# Mutating a minibinder against an archaeal eL8/eL30/eS12/Gadd45 domain protein

The target is an archaeal ribosomal protein eL8/eL30/eS12/Gadd45 domain-containing protein.

Target sequence: MERVKKAIEEGRAQFGAKQSIEAMKNRNAEIVVVAKDSPEFKSAQYYQQAGGVEIITLDRSEDIRTFCKKPFKISMLVVLKTKKANKADKDEK

Starting binder sequence: MEEYLRILGIDPQEFENLVDWLIEQAKKFSSRREFERLLRRILREFLNANAPGFSADSPDLSPEGLLKQYAARQLYRYILRATAPYF

Predicted complex (target, then binder):
Amino acid sequence: MERVKKAIEEGRAQFGAKQSIEAMKNRNAEIVVVAKDSPEFKSAQYYQQAGGVEIITLDRSEDIRTFCKKPFKISMLVVLKTKKANKADKDEK
Amino acid sequence: MEEYLRILGIDPQEFENLVDWLIEQAKKFSSRREFERLLRRILREFLNANAPGFSADSPDLSPEGLLKQYAARQLYRYILRATAPYF
């Protein structure tokens, strides 16, 4: 979850099932966070097996909302691969 | 307003909660322009997350998609009106 939190702060996350599924179809999804109460929960499991994306499951959309610190419910979000970290790799620590 | 929420498939309670939160944000801003930037960003994110099959980033140009875009614009205008007294 720390990587997801960083990605949200860096603007590499997109909220919503439609955008998350499109990213998985395009093999541009690094991580997907999905709630068990999402209508798209089974779709996320399908793409996990087909596309090799990391899936993080939470029990409720409210848990995702609280984690993201947003004023609205979120049932699914995606962290994109196409946004590389902006920092240069200065030396592995 | 209920009709636009129904067109978008949005739970009315979720929209009311968002409006309440945006009103509290409006009280904290000294600039209407800066608040409107927040409003546009937050509403776009809200629609992507809470309107089934909707994407503000990839608009559907079919008649159904255009109707949903019109409905979304009405939600934006509603929020602008609700927050106007604080500026």

Every structure and binding outcome here is predicted by computation, not measured.

## Step 1: N50P

The starting design is our template, the best design so far. Its N50, in helix 3, hydrogen-bonds to the backbone of target K73 and is replaced by proline. Taken alone, the N50P variant is predicted to bind far less tightly, and we discard it.

No reliable bound structure emerges. Proline has no hydrogen-bonding side chain and no backbone NH, so it probably both removes the link to the target and distorts the helix.

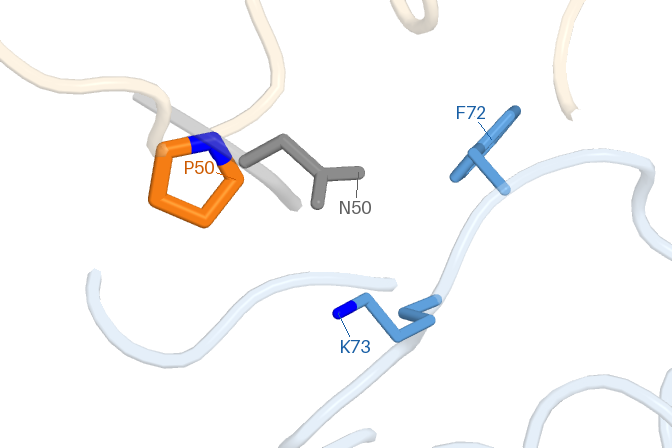
N50P beside target F72 and K73, with the old side chain gray, the new one orange and target residues blue. Only one of the repeated predictions is pictured each time, with dashes for its possible hydrogen bonds; the text counts only contacts that most of the models share.

## Step 2: N48H

Binder N48, also in helix 3, rests against target Q19 and hydrogen-bonds to it. Introduced into the template, N48H produces a gain in predicted binding, and this variant becomes the template.

H48 still lies against target Q19 but gives up the hydrogen bond, while the backbone of binder F54, in a nearby loop, forms one with Q19. The exchange may help by anchoring that loop. Notice that a mutation can act through a residue it leaves unchanged.

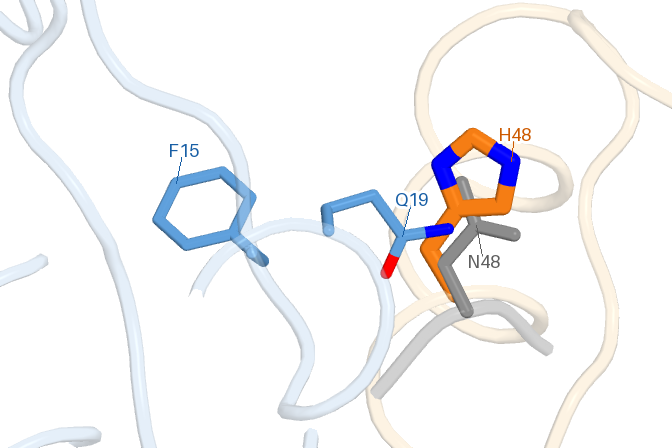
N48H with target F15 and Q19.

## Step 3: H48N, N50Q and D57E

Binder H48 leans on target Q19, binder N50 bonds to the target's K73 backbone, and binder D57, in the loop, has no consistent contact. Modeled together, H48N, N50Q and D57E appear to impair binding, so the template stands.

Q50 keeps the bond to target K73. Both N48 and E57 hydrogen-bond to target Q19, but the bond from the binder's F54 backbone disappears. That loss is a plausible cause, although three simultaneous mutations leave the blame uncertain.

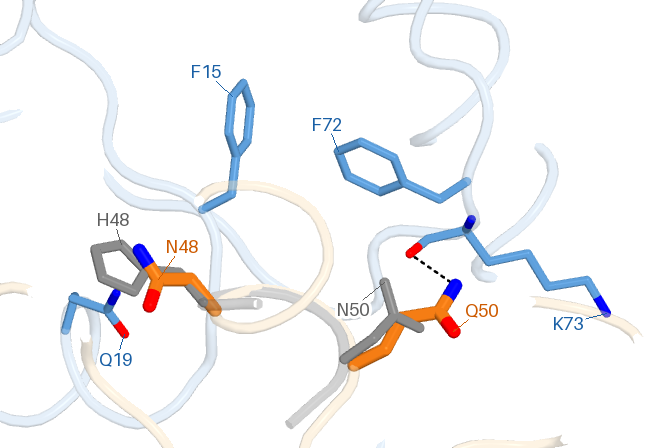
H48N and N50Q with target F15, Q19, F72 and K73.

## Step 4: E45R

Binder E45, in helix 3, lies against target F15 and F72 and forms a salt bridge with target K70. Introducing E45R sharply decreases predicted affinity, and the mutation is dropped.

The binder finds no dependable placement. Arginine is longer than glutamate and puts a positive charge by target K70, which already has binder R41 nearby. Repulsion and crowding are both likely.

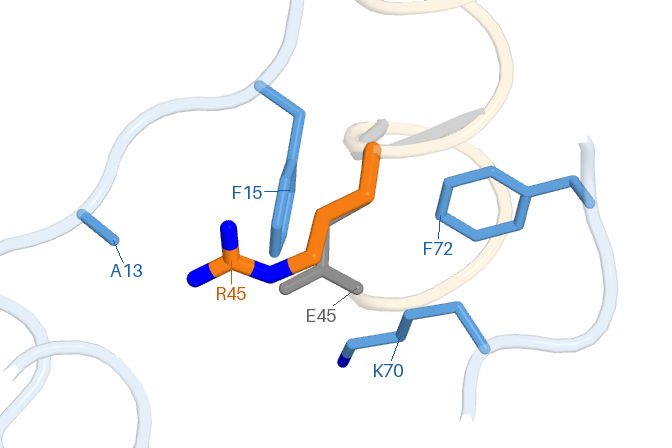
E45R overlaid on the template's pose, with target A13, F15, K70 and F72.

## Step 5: E45V, F46S and H48Q

These mutations all fall in the binder's helix 3, where E45 touches target F15, K70 and F72, F46 meets target F72, and H48 meets target Q19. With E45V, F46S and H48Q on the binder, computed affinity falls far below the template's, and none is kept.

The bound arrangement becomes uncertain. Valine and serine presumably leave the target's aromatic rings poorly covered, but this step cannot separate the three effects.

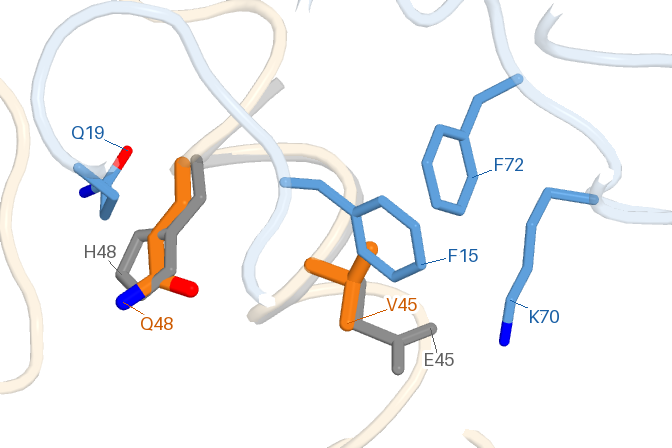
E45V and H48Q superimposed on the template's pose, with target F15, Q19, K70 and F72.

## Step 6: S55G

Binder S55 sits in the loop, against target K18. In the S55G variant, the binder's predicted hold on the target is much weaker, so serine stays.

G55 makes no steady contact with the target. One small side chain seems little to lose for so large an effect, but glycine also frees the backbone, and a more flexible loop may cost more to hold in place.

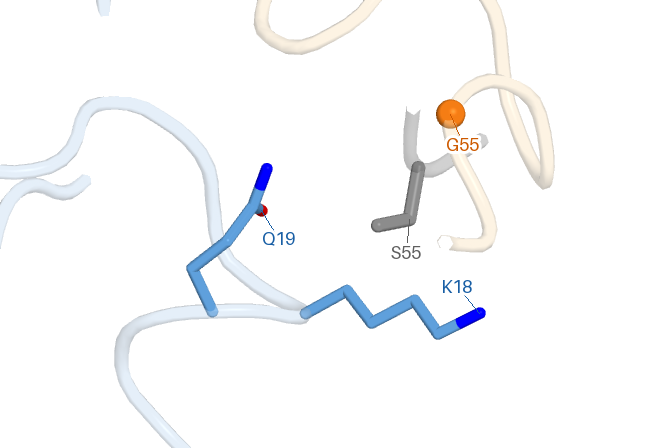
S55G with target K18 and Q19.

## Step 7: E45V

We return to binder E45, which touches target F15 and F72 and pairs with target K70. Taken alone, the E45V variant is expected to bind far less tightly than the template, and it is set aside.

No convincing complex forms, so this mutation by itself could account for step 5. Valine is short, nonpolar and branched near the backbone. It offers target K70 no partner and fits helices less well than glutamate.

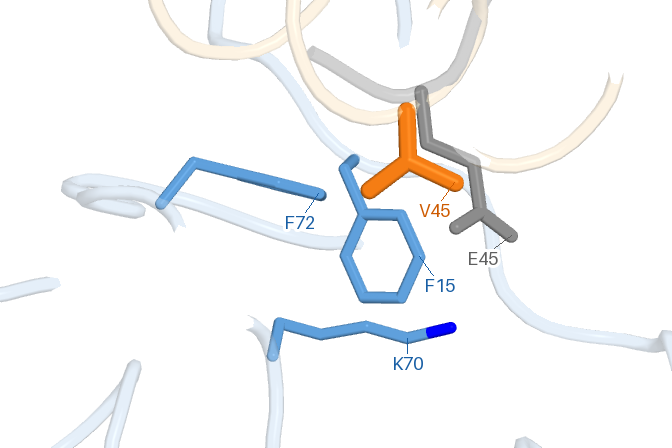
E45V placed on the template's pose, with target F15, K70 and F72.

## Step 8: S55Y

Binder S55, the loop's contact with target K18, is now replaced by tyrosine. Introduced into the template, S55Y produces a loss in modeled binding and is not carried forward.

Y55 touches both K18 and Q19 of the target, and binder H48 gains a hydrogen bond to Q19. As in step 3, however, the binder's F54 backbone loses its bond to Q19. The bulky ring may shift the loop. Together with step 6, this suggests the position suits a side chain that is present but small.

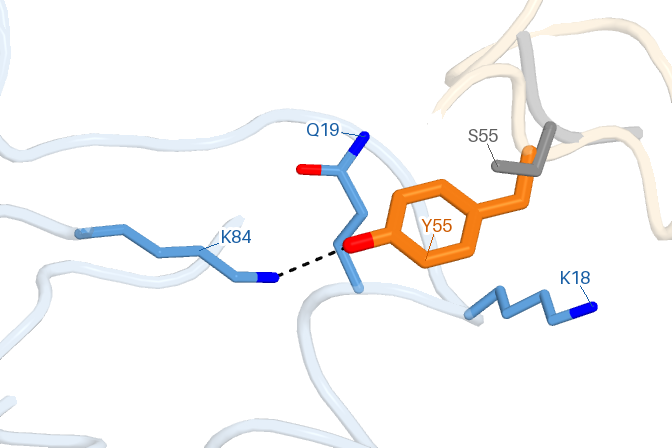
S55Y with target K18, Q19 and K84.

## Step 9: F46V

Binder F46 lies against the ring of target F72. What is modeled here is F46V, and it appears to impair binding severely, so the template keeps F46.

The prediction settles on no trustworthy pose. Valine is hydrophobic too, but it is probably too short to reach target F72 and fill the space around it.

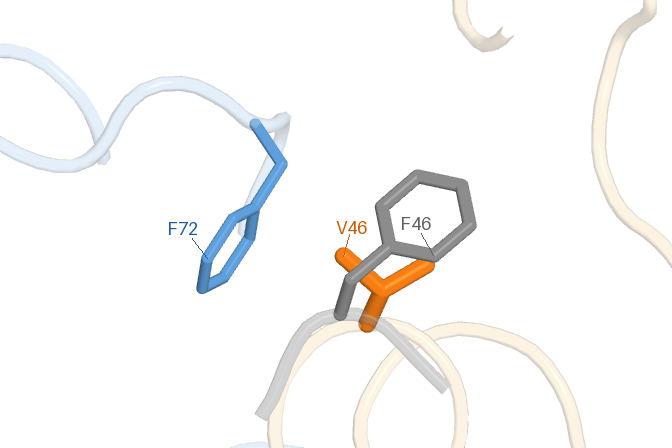
F46V overlaid on the template's pose, with target F72.

## Step 10: E14I, L18K and A49G

In the binder's helix 2, E14 rests on target K73 and, in the current template, hydrogen-bonds to its backbone, while L18 touches target P71. In helix 3, binder A49 touches target F72. Introducing E14I, L18K and A49G greatly decreases predicted affinity, and all three are discarded.

There is no reliable complex to inspect. Isoleucine cannot make the side-chain hydrogen bond, lysine adds positive charge near a lysine-rich target loop, and glycine removes a methyl group and loosens the helix. Any of these could be responsible.

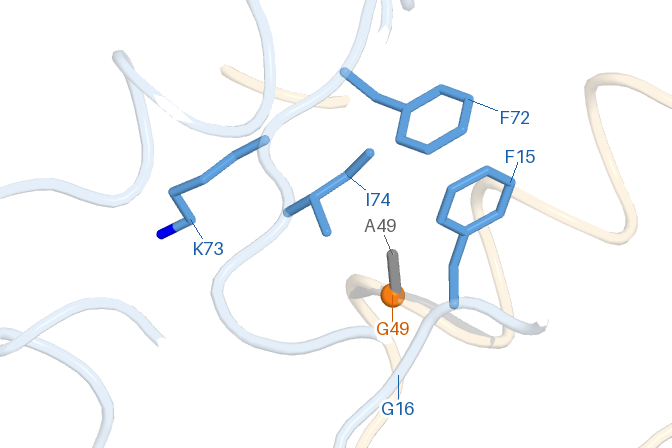
A49G superimposed on the template's pose, with target F15, G16, F72, K73 and I74.

## Step 11: E14Q, E45Q and Y78R

Binder E14 contacts target K73, and binder E45 spans target F15, K70 and F72. Binder Y78, in helix 4, has no lasting target contact. With E14Q, E45Q and Y78R on the binder, predicted affinity rises, and all three enter the template.

Q14 preserves the contacts with target K73. Q45 still lies against target F15 and F72, with a hydrogen bond to K70 replacing the salt bridge. R78 makes no steady contact either. Glutamine keeps glutamate's shape without its charge, but these contacts do not explain the gain, and this step alone credits no single mutation.

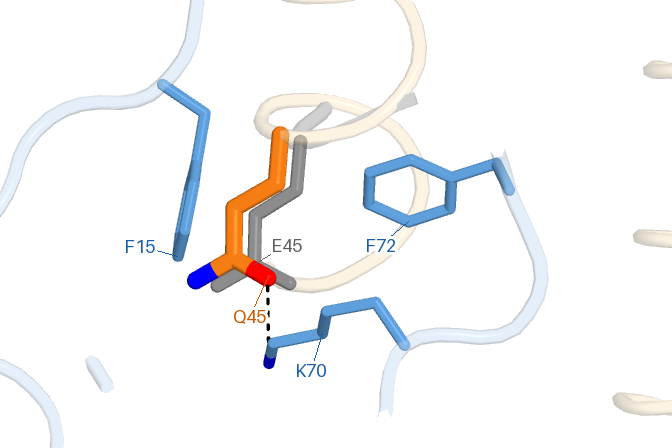
E45Q with target F15, K70 and F72.

## Step 12: A49L

Binder A49 presents its methyl group to target F72. In the A49L variant, the computed hold on the target is far weaker, and alanine is retained.

The binder no longer docks convincingly. Leucine might seem a good partner for an aromatic ring, but helix 3 probably sits too close to the target here to admit the extra bulk.

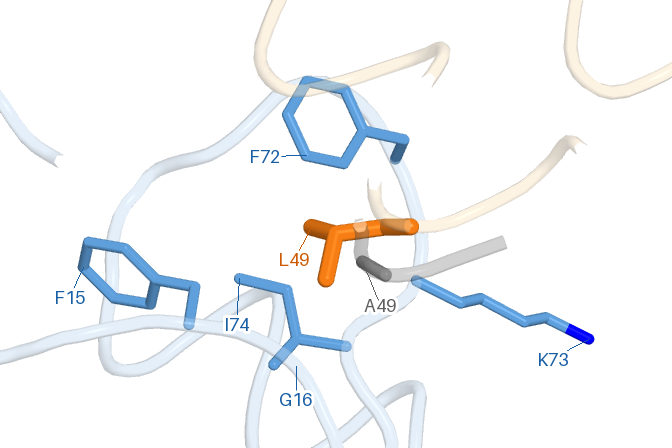
A49L placed on the template's pose, with target F15, G16, F72, K73 and I74.

## Step 13: H48N

Binder H48 rests against target Q19, and this mutation restores the original asparagine. Taken alone, the H48N variant is predicted to bind less tightly than the template, so histidine stays.

N48 regains its hydrogen bond to target Q19, and the binder's F54 backbone again loses its own. Binder Q14 also loses contact with target K73. This agrees with steps 2 and 3: histidine seems to leave Q19 available to the binder's loop, whereas asparagine may compete for it.

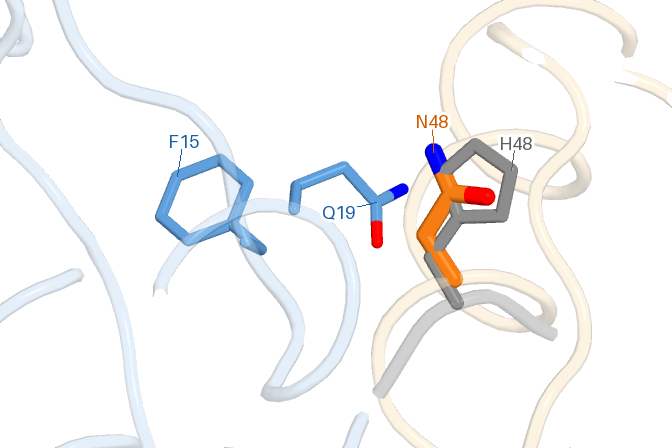
H48N with target F15 and Q19.

## Step 14: Q45E

Binder Q45 touches target F15 and F72 and hydrogen-bonds to target K70. Introduced into the template, the reversion Q45E produces a loss in predicted binding, and we keep glutamine.

The salt bridge with target K70 returns, and binder L18 picks up contact with target P71, so the contacts alone do not explain the loss. Perhaps stripping water from a charged group beside two aromatic rings costs more than the salt bridge repays. This step does isolate a benefit of Q45, while those of Q14 and R78 remain untested.

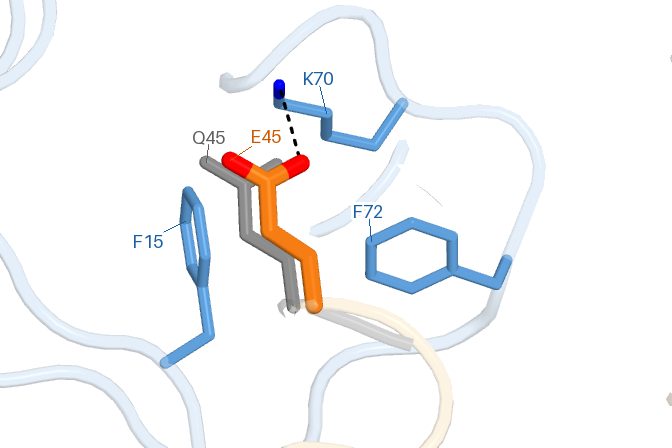
Q45E with target F15, K70 and F72.

## Step 15: I42N

Binder I42, in helix 3, only grazes target K70 and F72 in the current template. What is modeled here is I42N, and it appears to enhance binding, so it joins the template.

N42 hydrogen-bonds to target K70. The packing also shifts, with binder L18 gaining contact with target F72 and binder Q45 losing it. The likely benefit is that a hydrophobic side chain doing little at the interface gives way to a polar partner for the lysine.

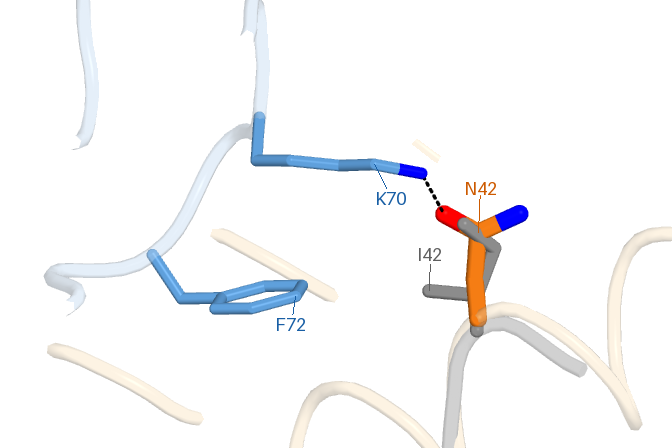
I42N with target K70 and F72.

## Step 16: F46M

Binder F46, still against target F72, is replaced by methionine. Introducing F46M leaves predicted affinity about the same, and the template is unchanged.

M46 keeps the contact with target F72, and binder Q45 touches that ring again. Compare valine in step 9: this position seems to need hydrophobic size and reach more than an aromatic ring.

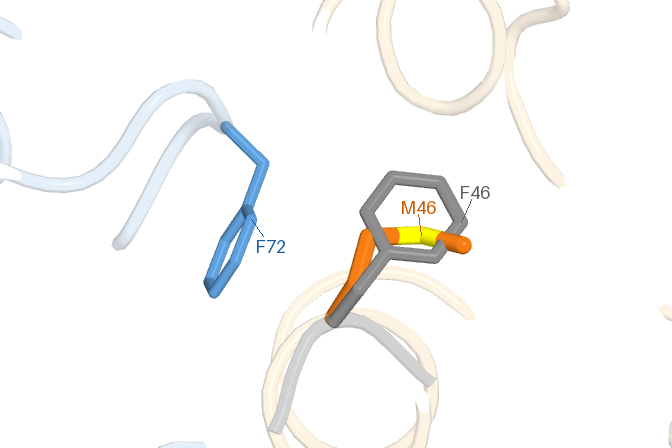
F46M with target F72.

## Step 17: H48R, A49R and N50S

These neighbors in the binder's helix 3 contact target Q19, target F72 and the target's K73 backbone, respectively. With H48R, A49R and N50S on the binder, computed affinity drops far below the template's, and none is adopted.

No credible bound structure results. Given step 12, crowding by R49 is a reasonable suspect, but the added positive charge or the shorter reach of S50 could also contribute.

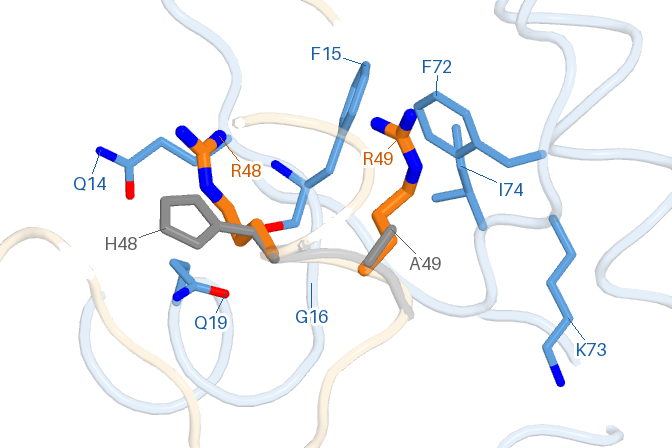
A49R and H48R overlaid on the template's pose, with target Q14, F15, G16, Q19, F72, K73 and I74.

## The final design

The best design is the template from step 15, carrying E14Q, I42N, E45Q, N48H and Y78R. It is predicted to bind far better than the starting design, with a confidently modeled interface.

Final binder sequence: MEEYLRILGIDPQQFENLVDWLIEQAKKFSSRREFERLLRRNLRQFLHANAPGFSADSPDLSPEGLLKQYAARQLYRRILRATAPYF

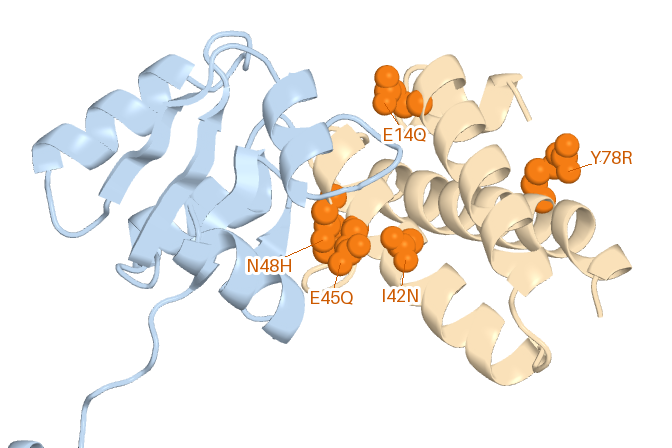
The final complex, with the target pale blue, the binder pale orange and side chains that differ from the start as orange spheres.

## What this target wants from a binder

The predictions favor close hydrophobic packing around P71 and F72 in the target's loop. Binder W21 covers P71, while L18, F46 and A49 surround F72. Position 46 suits a large hydrophobic side chain, phenylalanine or methionine, and position 49 suits the small alanine.

Near target K70, they favor neutral amides: binder N42 and Q45 both hydrogen-bond to the lysine, and Q45 also lies against target F15. Binder Q14 and N50 hydrogen-bond to the backbone of target K73, although Q14's benefit over glutamate is not isolated.

At target K18 and Q19, the predictions favor serine at binder position 55 and histidine at 48, with the binder's F54 backbone bonded to Q19. Variants that trade this bond for side-chain bonds to Q19 fare worse.

The binder substitutions they disfavor are arginine, valine or a return to glutamate at 45, valine at 46, asparagine at 48, bulk at 49, proline at 50, and glycine or tyrosine at 55.